Q: The target is a biotin-dependent carboxyltransferase from a Chloroflexota bacterium.

Target sequence: MEHHRPHRYGPVRPAATAPGALPTGGSPSVRAGVIEVVSGGTWTTIQDRGRPGWERYGVSPGGPADWFSAAAANALVGNDPDAALVECTLMGPTLRFRREATVALMGGETLAIENGIAFPLAAGAELKIGRVRRGLRTYVAVRGGIAVPRVMGSRALCQLGRFGGGFGRPLEVGDQLPVGKATAQPPPPLPLPKGRGLRSGGGRFLKRLPLVGPWEVRVMAGPHTSAFGADDFARFLNTAFPVTPRANRMGMRLRAPGFRVQATEILTTPVTQGAVQVTPSGEAIVLLAEHQTTGGYPVIATVISADWPLLGQARPGDTIHFREVSLAEAQRARSRLDGWFGQ

Starting minibinder: MSKEFKQLARKFAELLTDQFVLGEQAEHALYTNSPKVPKIKKEHKKVLKKQRETLKEMEKLLDPDDKEAQEIYEENKEQYKENVEDFKELFG

A: All structures and binding effects here are computed estimates, with no experimental test behind them.

Q: The first design changes the binder's histidine 28 to threonine. In helix 1, His28 rests against the target's Trp43 and Pro170. What happens?

A: The calculation strongly disfavors it, and no reliable binding arrangement emerges. A short, branched threonine probably cannot replace the ring's broad contact with those residues.

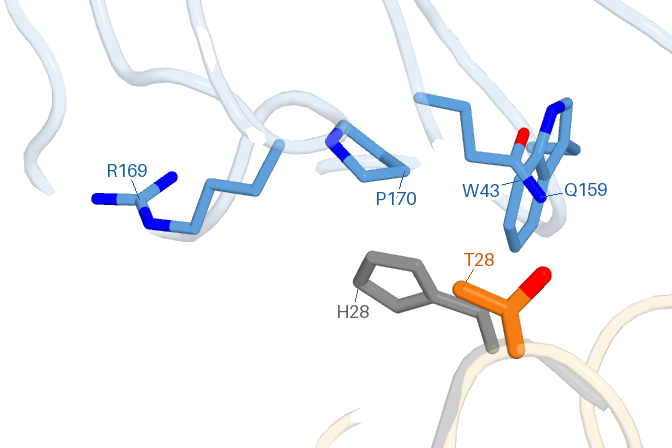
Histidine 28 to threonine, overlaid on the earlier pose near Trp43 and Pro170, with the old side chain gray, the new one orange and target residues blue. Only one of the repeated predictions is pictured each time, with dashes for its possible hydrogen bonds; the text counts only contacts that most of the models share.

Q: What about glutamine 19 to glutamate? This helix 1 residue lies against the target's Pro245.

A: It is predicted to bind worse. The binder settles in a different pose, with Glu19 forming a salt bridge to the target's Arg31. A charge may be unwelcome beside the nonpolar proline.

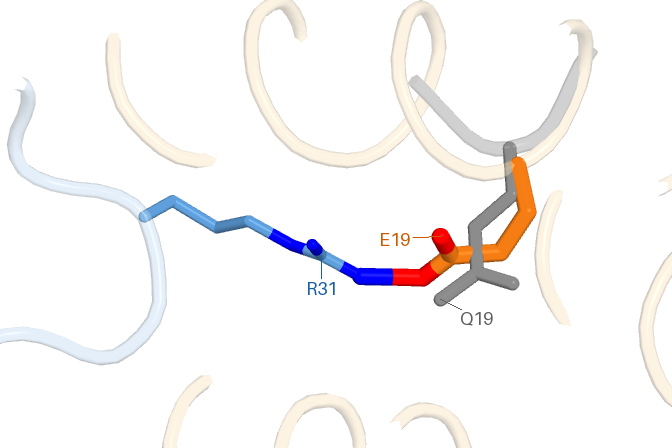
Glutamine 19 to glutamate near the target's Arg31, with the old binder overlaid on the new pose.

Q: Lys88, in the binder's helix 3, has no lasting contact with the target. How does lysine 88 to glutamine fare?

A: It scores about level with the incumbent, the best design so far, which stays. Gln88 makes no lasting contact either, likely explaining the indifference, although the binder's Gln79 loses its hydrogen bond to the target's Arg255.

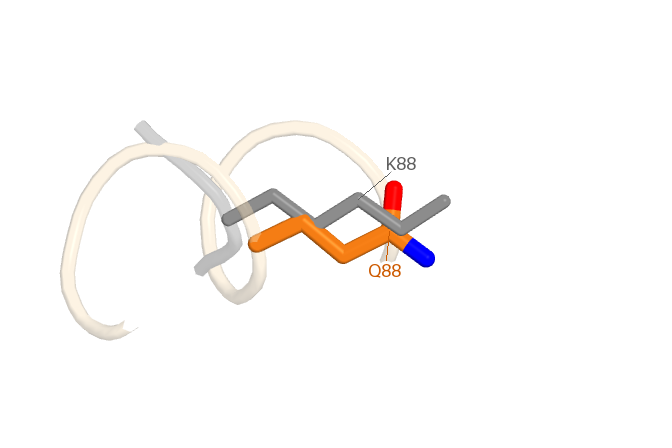
Lysine 88 to glutamine, with no target residue near enough to draw.

Q: And valine 21 to leucine? Val21, in helix 1, nestles against the target's Thr42 and Leu90.

A: That design scores far below the incumbent, and the model cannot place it with confidence. Both side chains are hydrophobic, so leucine's longer reach may simply overfill a snug site.

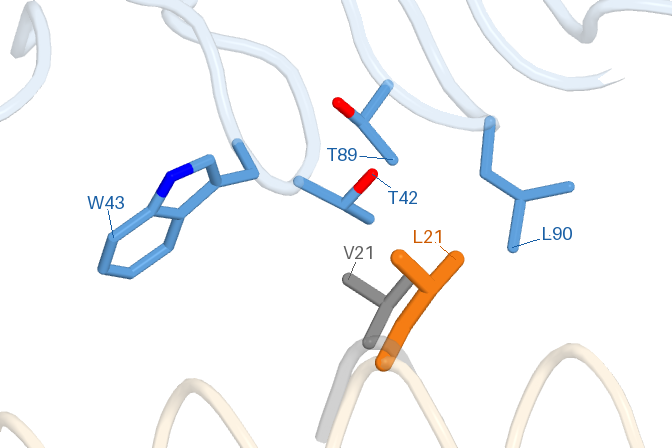
Valine 21 to leucine, overlaid on the earlier pose near Thr42, Trp43, Thr89 and Leu90.

Q: In helix 3, Gln79 touches the target's Pro245 and hydrogen-bonds to its Arg255. What does glutamine 79 to methionine do?

A: It is predicted to improve binding, and this design becomes the incumbent. Met79 lies against both Pro245 and Arg255, while the binder's Glu75 gains a salt bridge to that arginine. A flexible, nonpolar chain plausibly suits the proline ring and the arginine's hydrocarbon stem, leaving the charged tip to an acid.

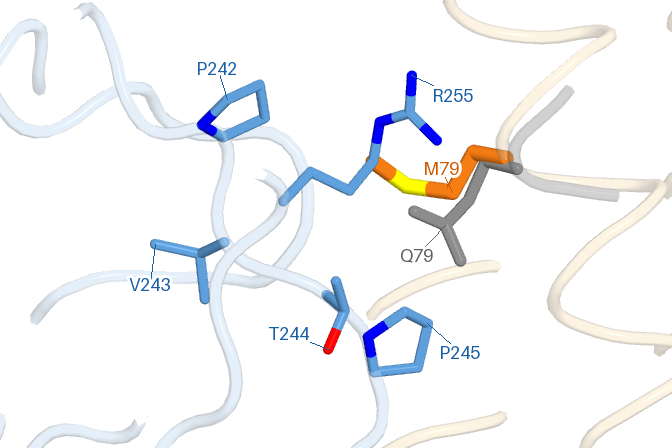
Glutamine 79 to methionine among Pro242, Thr244, Pro245 and Arg255.

Q: Farther along that helix, Asp86 leans on the target's Arg246 and forms a salt bridge with it. How about aspartate 86 to threonine?

A: This underperforms in silico. Thr86 only grazes Arg246, and losing the charge pair is the likely cost.

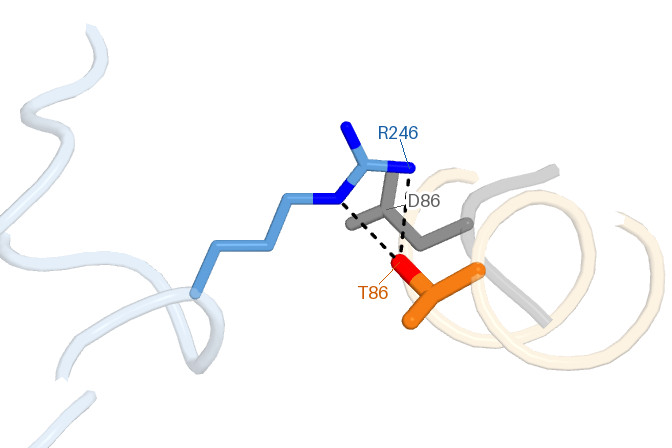
Aspartate 86 to threonine beside Arg246.

Q: The incumbent's Met79 sits against the target's Pro245 and Arg255. What comes of methionine 79 to leucine?

A: The calculation disfavors it. Leu79 just brushes the target's Thr244 and Arg255, and the binder's Glu75 loses its salt bridge. Hydrophobicity alone seems insufficient here; methionine's long, unbranched shape probably matters too.

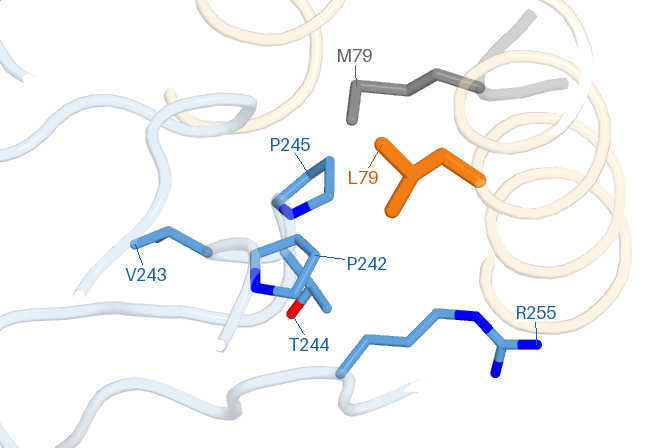
Methionine 79 to leucine near Thr244, Pro245 and Arg255.

Q: In helix 1, Asp18 forms a salt bridge with the target's Arg131. What is the effect of aspartate 18 to lysine?

A: It is predicted to impair binding severely. Lys18 has only a glancing contact with the target's Leu90. Reversing the charge removes the bridge and presumably puts repulsion in its place.

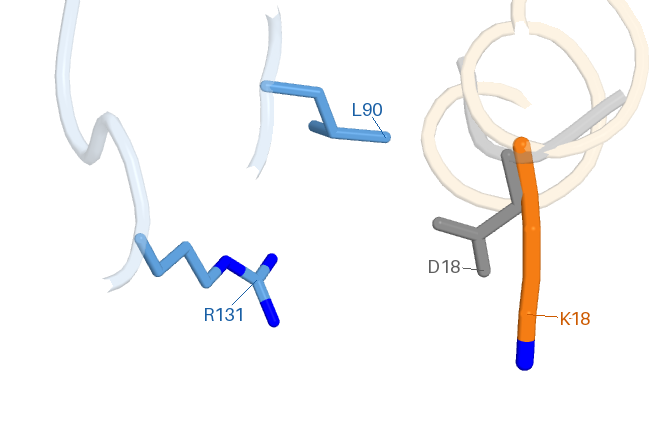
Aspartate 18 to lysine near Leu90 and Arg131.

Q: Glutamine 19 to glutamate comes up again, now alongside Met79. Gln19 still touches the target's Pro245. What is the result?

A: It scores far below the incumbent, this time without a dependable pose. Glutamate is nearly glutamine's shape and loses in both backgrounds, which points to the negative charge as the problem.

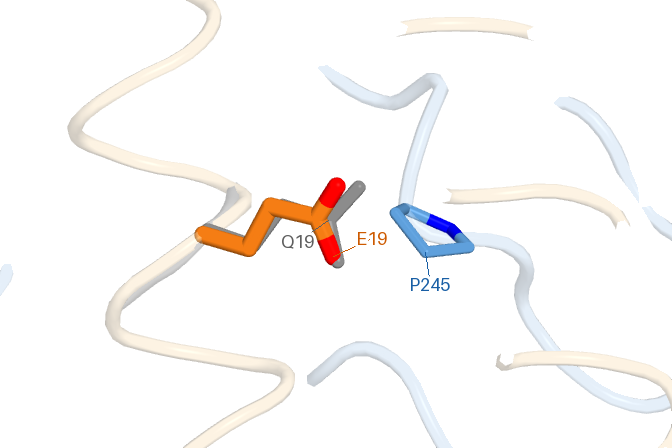
Glutamine 19 to glutamate beside Pro245.

Q: The next design combines alanine 13 to lysine with aspartate 18 to glutamate, both in helix 1. Ala13 hardly reaches the target's Pro316, and Asp18 pairs with its Arg131. How does it do?

A: It outperforms the incumbent by a wide margin in silico, and both changes carry forward. Lys13 lies against the target's Gly317 and forms a salt bridge with its Asp318, while Glu18 keeps the bridge to Arg131. The added charge pair could help, as could glutamate's extra reach, but neither change appears alone, so the credit cannot be divided.

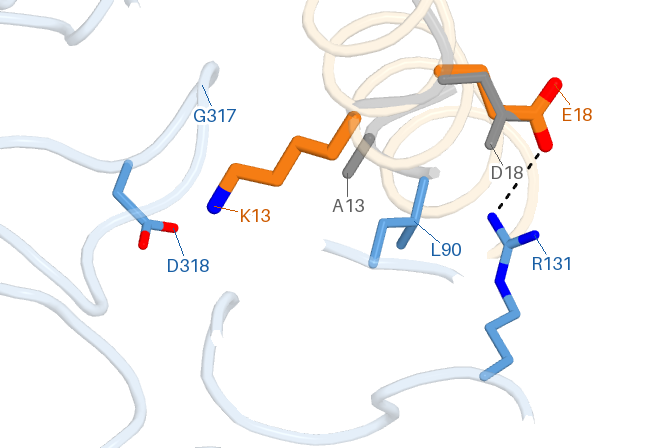
Alanine 13 to lysine and aspartate 18 to glutamate, with Leu90, Arg131, Gly317 and Asp318.

Q: Phe20, in helix 1, is surrounded by the target's Thr89, Leu136, Pro245, Ala247, Asn248 and Pro316. What about phenylalanine 20 to tryptophan?

A: Binding is predicted to be much worse. Trp20 keeps most of those neighbors and hydrogen-bonds to the backbone of Ala247, but loses Thr89. The binder's Leu16 also leaves the target's Pro245, and its Glu82 no longer packs against the target's Arg255. The larger ring probably fits the pocket poorly and disturbs the surrounding interface.

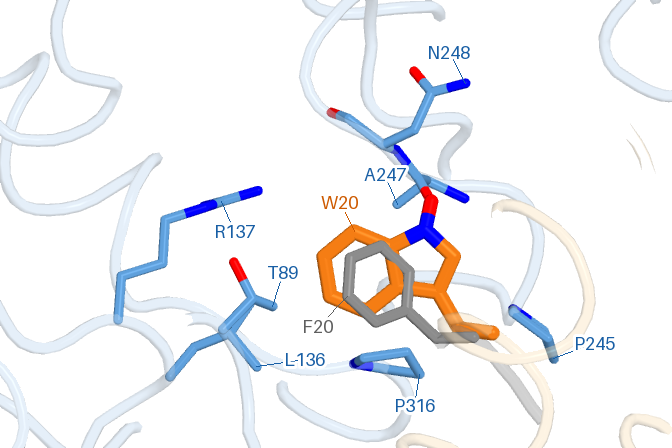
Phenylalanine 20 to tryptophan among Thr89, Leu136, Pro245, Ala247, Asn248 and Pro316.

Q: One helical turn on, Glu24 rests against the target's Trp43 and Asn248. How does glutamate 24 to methionine compare?

A: The calculation favors it, making it the new incumbent. Met24 retains both contacts and adds the target's Thr89, although the binder's Phe20 loses touch with Asn248. A nonpolar chain is probably easier than a carboxylate to bury beside tryptophan.

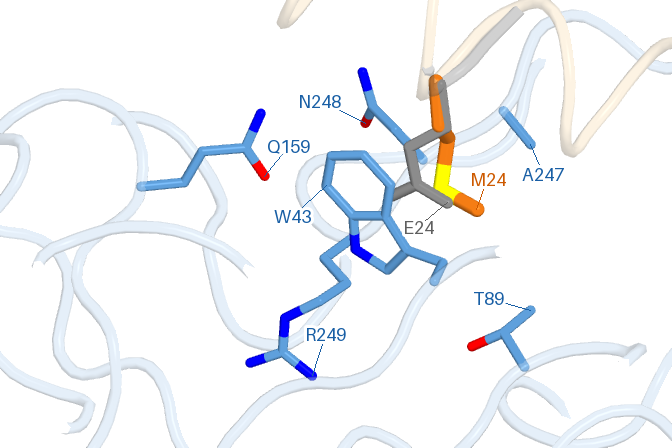
Glutamate 24 to methionine near Trp43, Thr89 and Asn248.

Q: Now take glutamate 14 to glycine together with glutamate 82 to aspartate. Glu14, in helix 1, has salt bridges to the target's Arg131 and Arg315. Glu82, in helix 3, has them to Arg246 and Arg255, and also leans on the latter. Where does that land?

A: Predicted binding is essentially unchanged, so neither change is kept. Gly14 makes no persistent contact, and Asp82 retains only the bridge to Arg255. The contacts do not explain why these losses cost so little, and the changes' separate effects are unknown.

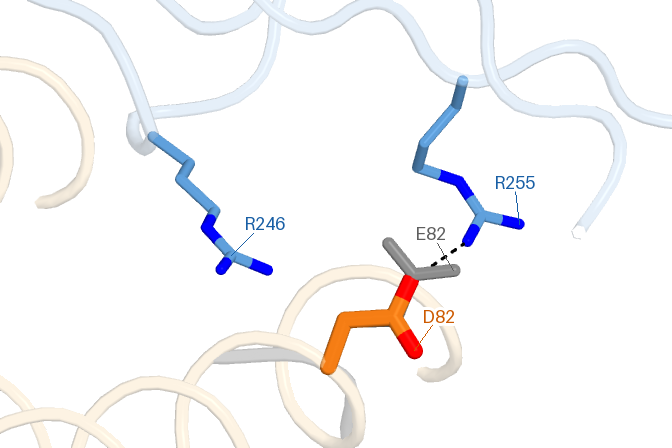
Glutamate 82 to aspartate beside Arg246 and Arg255.

Q: Glu89, late in helix 3, pairs with the target's Arg246 in the starting design but has no stable contact in the incumbent. What does glutamate 89 to lysine do?

A: The two designs score about the same, and the incumbent stays. Lys89 brings a positive charge near Arg246, but this peripheral position may leave it room to avoid much repulsion.

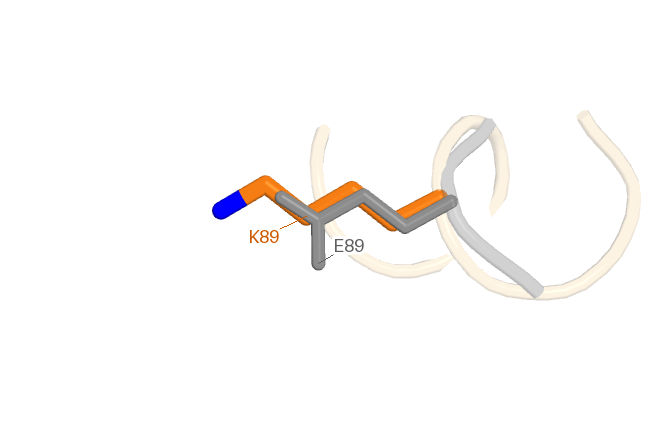
Glutamate 89 to lysine, with no target residue drawn.

Q: And glutamate 78 to aspartate, in the same helix? Glu78 only skims the target's Arg255.

A: The calculation has no real preference, so Glu78 remains. Asp78 forms a salt bridge with Arg255, and the binder's Thr32 gains contact with the target's Arg162. With the binder's Glu75 and Glu82 already pairing with Arg255, another acid may add little.

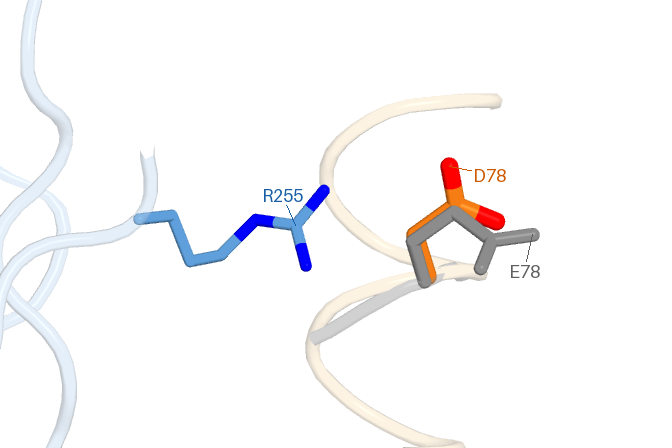
Glutamate 78 to aspartate beside Arg255.

Q: Near the end of helix 1, Tyr31 lies against the target's Leu160 and Arg162 and hydrogen-bonds to the backbone of Leu160. What happens with tyrosine 31 to alanine?

A: It performs on a par with the incumbent in silico and is not adopted. The ring's contacts disappear, and Ala31 hydrogen-bonds to Arg162 through its own backbone. That bond may compensate, or the ring may contribute little.

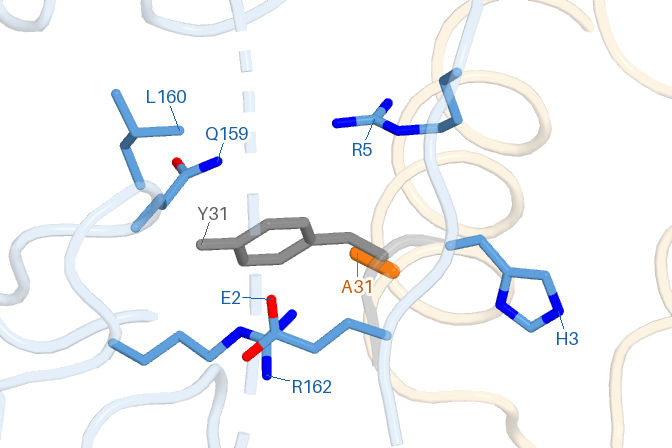
Tyrosine 31 to alanine near Gln159, Leu160 and Arg162.

Q: Which design is best overall?

A: It is the one carrying alanine 13 to lysine, aspartate 18 to glutamate, glutamate 24 to methionine and glutamine 79 to methionine. It is predicted to bind far better than the start, with a confidently modeled interface.

Final sequence: MSKEFKQLARKFKELLTEQFVLGMQAEHALYTNSPKVPKIKKEHKKVLKKQRETLKEMEKLLDPDDKEAQEIYEENKEMYKENVEDFKELFG

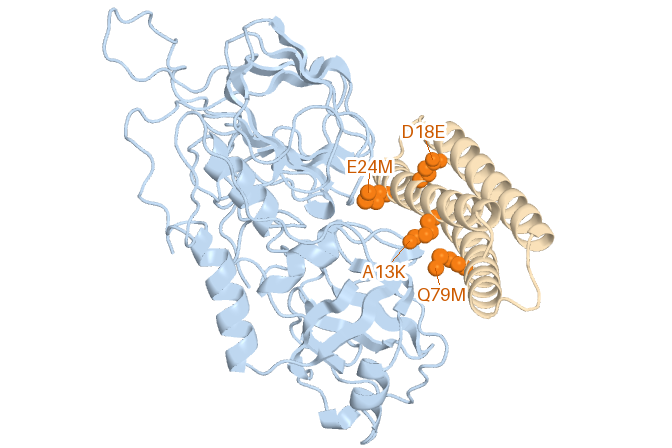
The final complex, with the target pale blue, the binder pale orange and side chains that differ from the start as orange spheres.

Q: What does this target want from a binder?

A: The predictions favor a closely fitted core on helix 1: Phe20 in the pocket around the target's Leu136, Pro245 and Pro316, compact Val21 against its Thr42 and Leu90, and nonpolar Met24 and the ring of His28 against its Trp43. On helix 3, they favor flexible methionine over glutamine or leucine at position 79, facing the target's Pro245 and Arg255.

Around that core, they favor acids at binder positions 18 and 86, opposite the target's Arg131 and Arg246. Lys13, facing the target's Asp318, is favored in combination with Glu18.

They argue against enlarging binder residues 20 or 21, putting threonine at 28 or 86, and placing a negative charge at 19 or a positive one at 18. The changes at 31, 78, 88 and 89, and the paired ones at 14 and 82, make little predicted difference, so not every modeled salt bridge or contact appears to matter.